# Fitting a helical minibinder to a Desulfovibrio monooxygenase

The site on this antibiotic biosynthesis monooxygenase from Desulfovibrio poses a mixed chemical problem. Nonpolar side chains from helices and a strand lie beside acidic residues, an arginine and the exposed backbone of a loop. A binder has to cover the greasy surface while leaving the polar groups either paired or in water.

Target sequence: MTSHVRVTAVLIALPGKSDAVKAAIETVVPHTRKEEGCIQYDPHRCTTDSNKFLFFEEWVSQDHLDAHLHQPHLLAFREKVSGLLAHAPEVLVWKPL

Starting minibinder, 88 residues: SLMRRARREFRELKRRLRREFRRAIRRGASEAELEELLRIFRFHFDWMILIYRFFARREGLEEEFEELEREMRREFEALEEELRREAQ

All structures and binding outcomes here are computed predictions, and none comes from an assay.

The binder meets the target through its second helix, where all the mutations below lie. Each design is made from, and compared with, the best one so far, called the reference.

## 1. D46->E and L50->I

The D46->E, L50->I form of the binder is predicted to grip the target far less tightly. The longer acid at position 46 still only grazes target A88, and isoleucine rests on target V91 as leucine does. Elsewhere, binder H44 loses its packing against target S82. These small shifts do not explain so large a loss, and the starting design remains the reference.

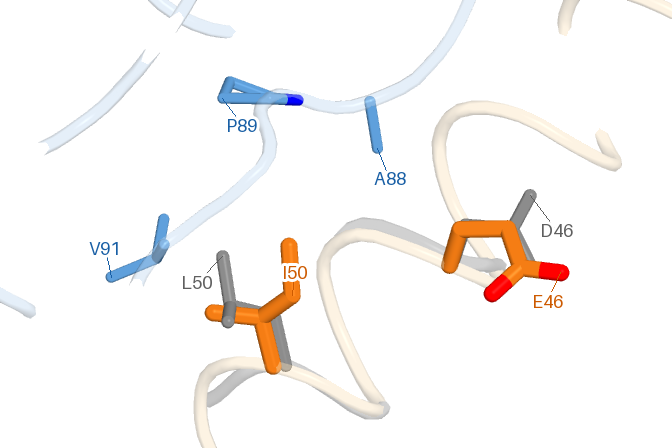
L50->I and D46->E near target A88, P89 and V91, with old side chains gray, new ones orange and target residues blue. Dashes in these pictures mark polar contacts in a single prediction; only those that persist from model to model count as bonds in the text.

## 2. R57->L

Of the two, the reference and the R57->L variant, neither is predicted to be the better binder. Neither side chain keeps a lasting contact with the target, which probably explains why removing the charge matters so little. The mutation is not kept.

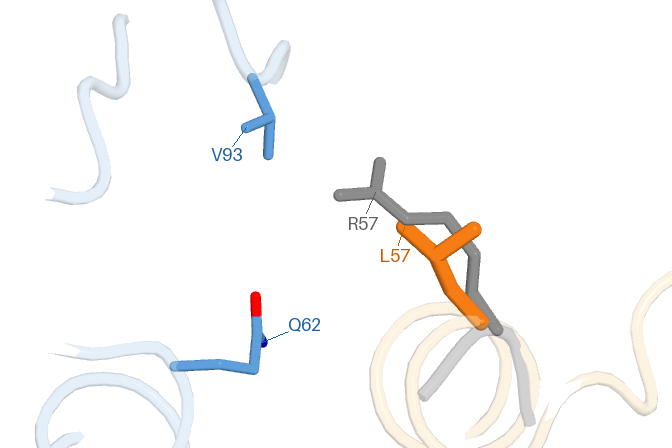
R57->L with target Q62 and V93.

## 3. E36->R and W47->F

The expected effect of E36->R with W47->F on affinity is strongly detrimental. In the reference, binder E36 brushes target G83, while binder W47 lies against target F77, R78 and P89. The variant cannot be placed reliably on the target. A smaller ring may fill the tryptophan's space poorly, but the charge reversal could also contribute. Both are dropped.

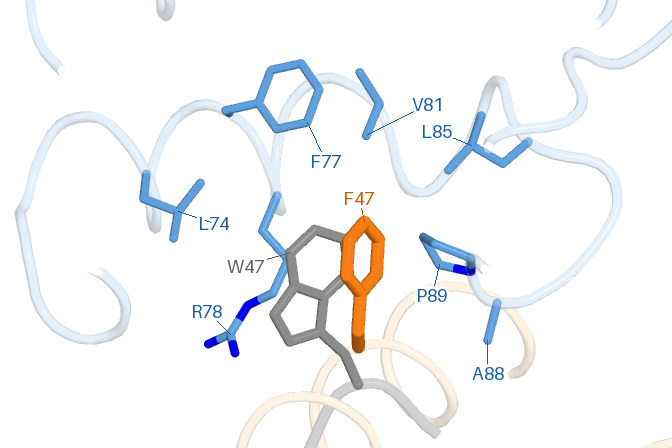
W47->F among target L74, F77, R78, V81, L85, A88 and P89.

## 4. H44->E and F54->M

As a result of H44->E and F54->M, predicted affinity decreases sharply. Binder H44 makes hydrogen bonds to target R78, one involving backbone, and leans on target S82. Binder F54 covers target L69, V91 and V93. Glutamate might seem a natural partner for arginine, yet no dependable binding arrangement emerges. Either mutation could be responsible, and the reference stands.

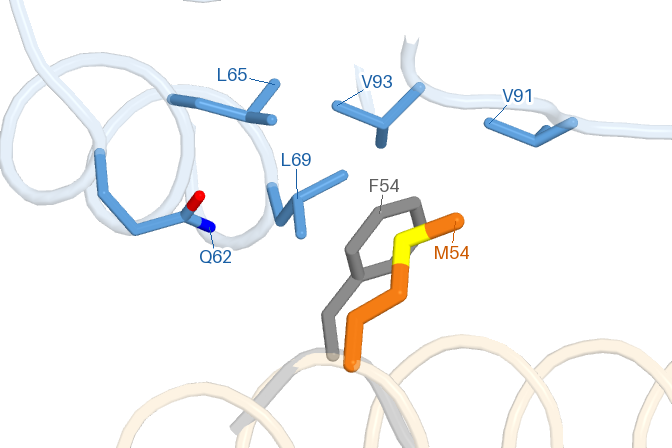
F54->M, overlaid on the reference pose, with target Q62, L65, L69, V91 and V93.

## 5. R39->H and I51->M

For the R39->H, I51->M variant, modelled binding shows a large loss relative to the reference. Binder R39 donates hydrogen bonds to the backbone of target S82 and L85, whereas binder I51 only skims target L69 and R78. The variant's position on the target is uncertain. Histidine may be too short to reach that backbone, though its effect is not separated from the methionine's. Neither is kept.

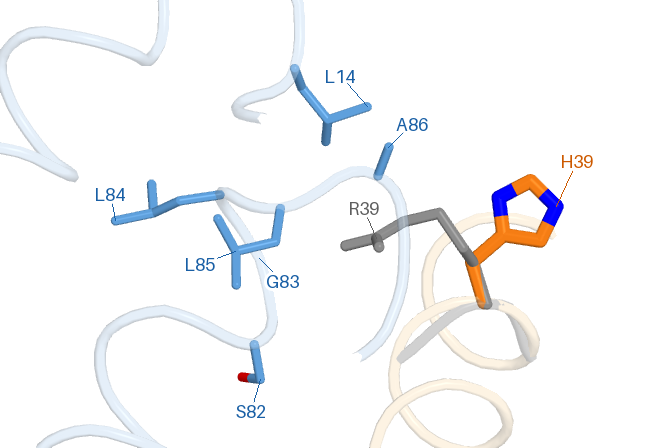
R39->H, overlaid on the reference pose, with target L14, S82, G83, L84, L85 and A86.

## 6. D46->K and R57->N

The D46->K, R57->N mutant is classed by prediction as strongly affinity-reducing. Binder D46 has only a glancing contact with target A88, and binder R57 no stable one, yet the variant yields no trustworthy complex. Lost contacts cannot account for this, and the reference is unchanged.

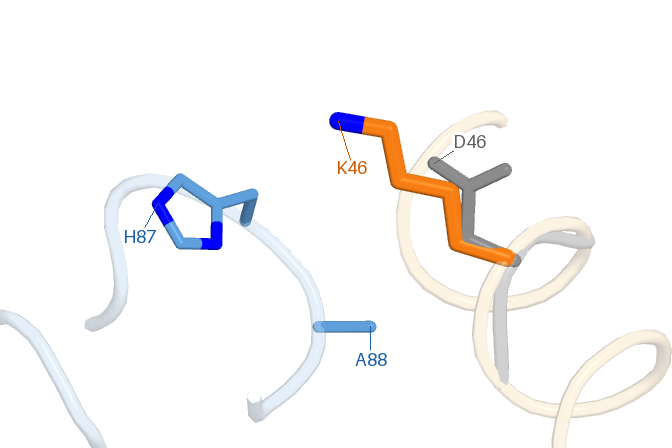
D46->K, overlaid on the reference pose, with target H87 and A88.

## 7. D46->E and F55->K

The D46->E, F55->K form is predicted to grip the target more tightly. Position 46 still just grazes target A88. Binder F55 presses against target D66 and H70, while its lysine replacement touches them lightly, and binder H44 gains packing against target R78.

An amine plausibly suits this polar, acidic patch better than a phenyl ring does. D46->E also appears in the much poorer design 1, so the accompanying mutation seems to matter, but neither change is tested alone. Both carry forward into the new reference.

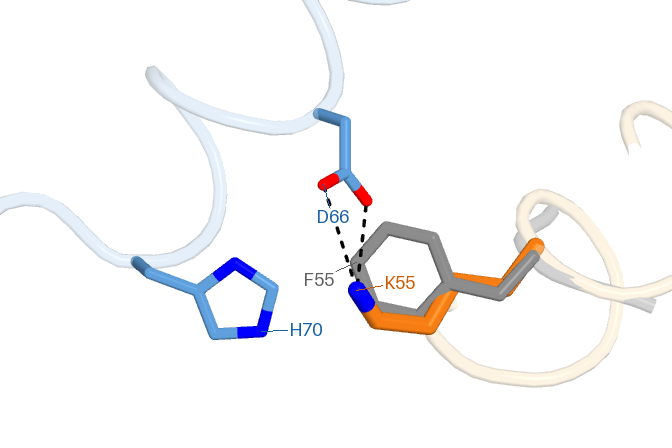
F55->K beside target D66 and H70.

## 8. R39->Q and E46->Q

Between the reference and the R39->Q, E46->Q variant, the better predicted binder is the reference, by far. There, binder R39 bonds to the backbone of target L85 and binder E46 brushes target A88. With both charges replaced by amides, no reliable pose is found. Glutamine can donate hydrogen bonds but may lack the reach needed at position 39. The pair is discarded.

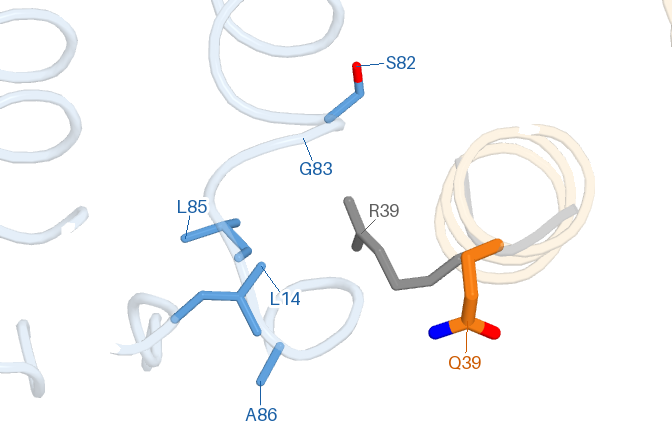
R39->Q with target L14, S82, G83, L85 and A86.

## 9. R39->T and W47->Y

The computed effect of R39->T with W47->Y on affinity is severely detrimental. The pair removes the arginine bonded to target L85 and shrinks the ring lying on target F77, R78 and P89. The resulting complex is too uncertain to read contacts from, and this design alone cannot apportion the loss. The reference stays.

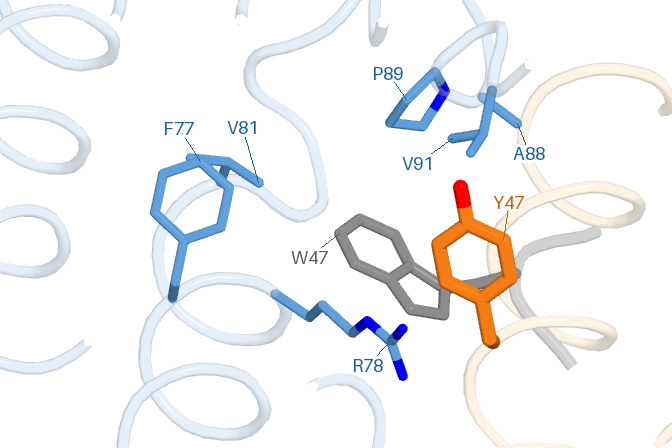
W47->Y among target F77, R78, V81, A88, P89 and V91.

## 10. R39->T

As a result of R39->T alone, expected affinity falls steeply. The variant has no convincing placement even with binder W47 intact, and is rejected. Short, branched threonine probably cannot span the distance to the backbone of target L85. This mutation is enough to cause a loss like that in design 9, leaving the effect of W47->Y unknown.

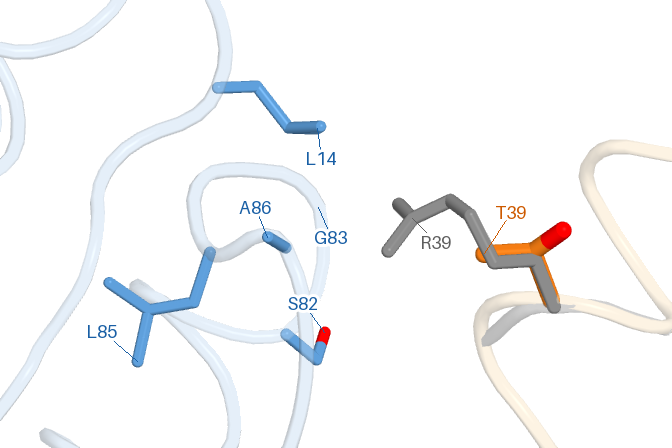
R39->T, overlaid on the reference pose, with target L14, S82, G83, L85 and A86.

## 11. R39->D

Binding is modelled for the R39->D variant, and the result is a large loss relative to the reference. Again no pose is dependable, and arginine stays. A charged aspartate cannot donate a hydrogen bond to the carbonyl of target L85. Together with the histidine, glutamine and threonine variants, this suggests that the position needs a long, positively charged donor.

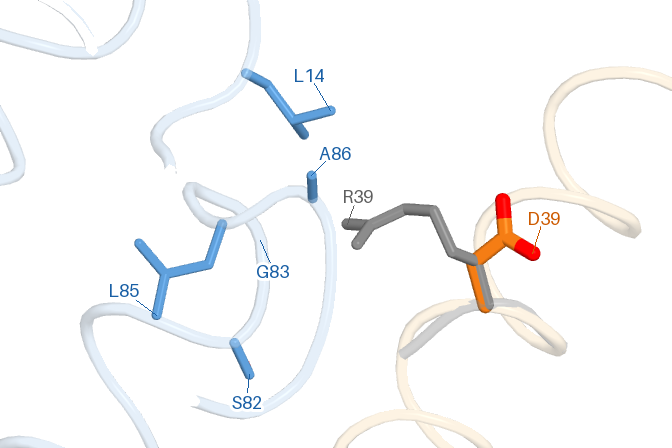
R39->D, overlaid on the reference pose, with target L14, S82, G83, L85 and A86.

## 12. F54->I

The F54->I mutant is classed as affinity-enhancing in the prediction. In the reference, binder F54 sits on target strand residues V91 and V93, whereas isoleucine meets target helix residue L69. The compact, branched side chain may fit better against that helix while keeping the contact nonpolar. Methionine in design 4 comes with H44->E, so it offers no clean comparison. F54->I joins the reference.

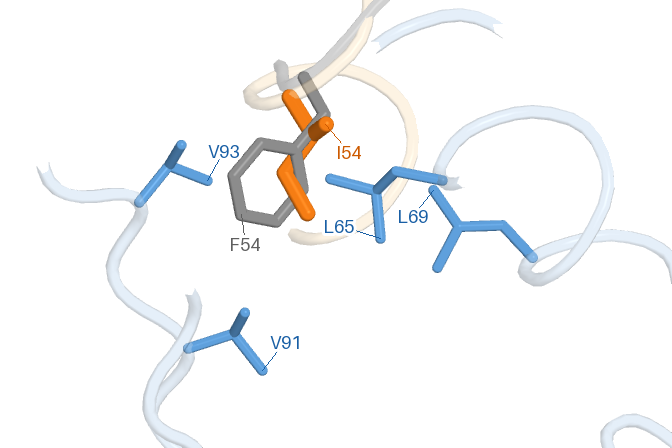
F54->I with target L65, L69, V91 and V93.

## 13. H44->S and E46->S

The H44->S, E46->S form is expected to grip the target less tightly. The binder adopts a different pose. Position 44 gives up its hydrogen bonds to target R78 and its packing against target S82, and only skims target A88, P89 and V91. Position 46 moves from grazing target A88 to bonding with target R78. That new bond apparently does not compensate for the original arrangement, and neither serine is kept.

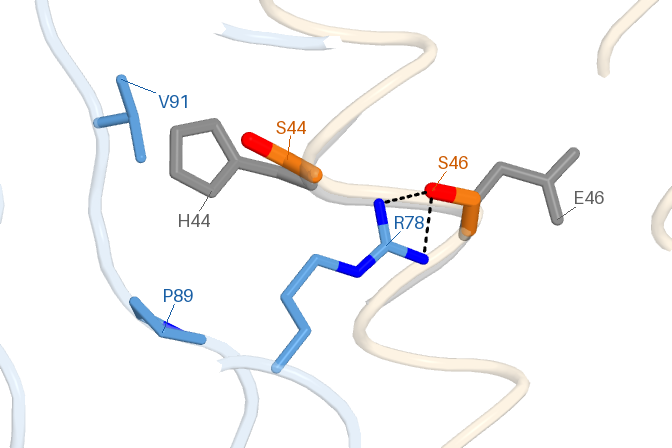
H44->S and E46->S with target R78, P89 and V91, the old binder overlaid on the new pose.

## 14. L50->I and R57->L

Of the reference and the L50->I, R57->L variant, the better predicted binder is the variant. Binder I50 keeps the contact with target V91 and adds target P89. Binder L57 settles on target V93, where arginine has no lasting contact. Packing also appears between binder I40 and target S82, binder W47 and target L74, and binder I54 and target L65.

Earlier, R57->L alone is neutral and L50->I belongs to a much poorer design, so context seems to matter. One possibility is that F54->I frees room on the target strand for these side chains. Both mutations carry forward, with their separate contributions unresolved.

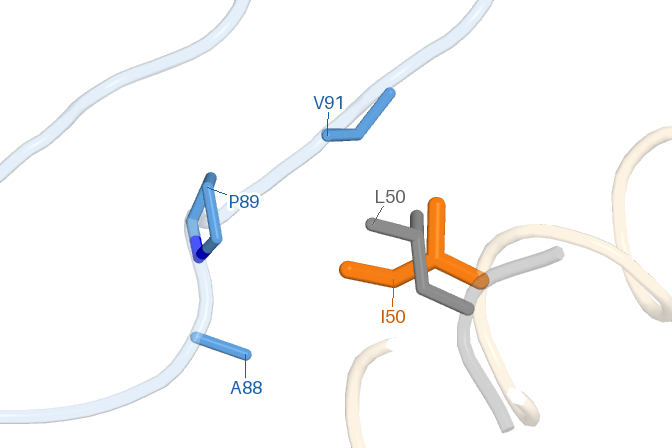
L50->I with target A88, P89 and V91.

## 15. R39->Y and F43->A

The predicted effect of R39->Y with F43->A on affinity is heavily detrimental. In the reference, binder R39 bonds to the backbone of target S82 and L85, and binder F43 nestles among target V81, S82, L85, H87 and A88. The variant has no reliable bound position and is set aside. Alanine likely leaves a gap, but replacing the arginine could be enough to explain the loss.

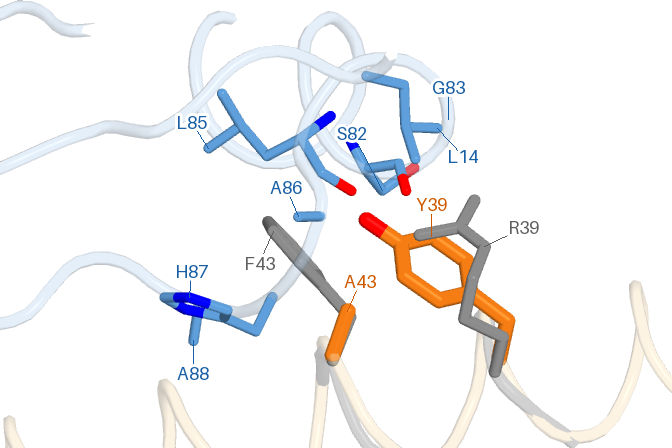
R39->Y and F43->A, overlaid on the reference pose, with target L14, S82, G83, L85, A86, H87 and A88.

## 16. E46->Y and R58->H

As a result of E46->Y and R58->H, computed affinity decreases. Binder E46 by now bonds to the backbone of target A88, which tyrosine merely brushes. Histidine at position 58 retains packing against target Q62 but loses the salt bridge to target D63. Binder K55 also loses a hydrogen bond to target H70. These missing polar contacts plausibly explain the decline, and neither mutation is kept.

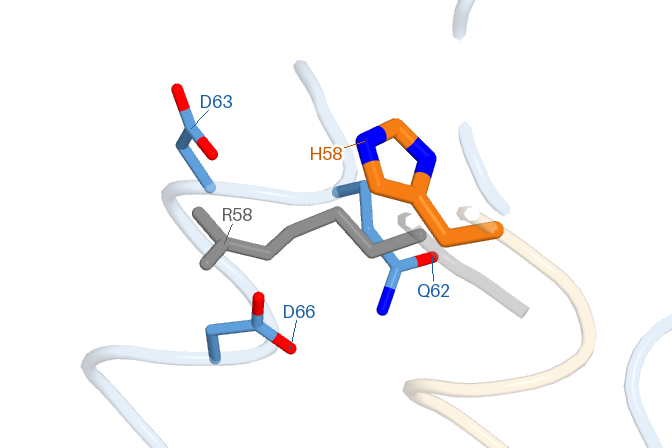
R58->H with target Q62, D63 and D66.

## The final design and what the target wants

The best overall is design 14, carrying D46->E, L50->I, F54->I, F55->K and R57->L. It is predicted to bind far better than the start, and its interface is modelled with confidence.

Final sequence: SLMRRARREFRELKRRLRREFRRAIRRGASEAELEELLRIFRFHFEWMIIIYRIKALREGLEEEFEELEREMRREFEALEEELRREAQ

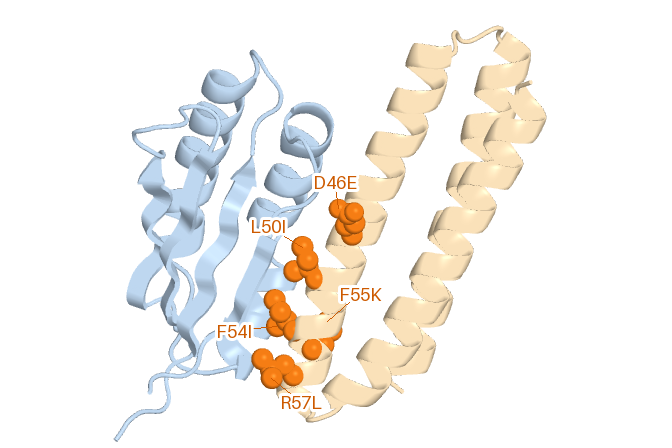
The whole final complex, with the target pale blue, the binder pale orange and side chains that differ from the start as orange spheres.

The predictions favor a helix with a nonpolar middle and polar contacts at both ends. The clearest preference is for arginine at binder position 39, reaching the backbone of target S82 and L85. They also favor retaining aromatic F43 and W47 on the binder, along with binder H44 bonded to target R78 and binder E46 bonded to the backbone of target A88, although that evidence comes from paired mutations.

Further along, they favor aliphatic residues at binder positions 50, 54 and 57, which together cover target L65, L69, P89, V91 and V93. Positive charges at binder positions 55 and 58 pair with target D66 and D63, respectively.

On these predictions, the main thing to avoid is replacing binder R39. Shrinking the aromatics at binder positions 43 and 47, replacing binder H44, or giving up the acid at 46 or the arginine at 58 also looks risky.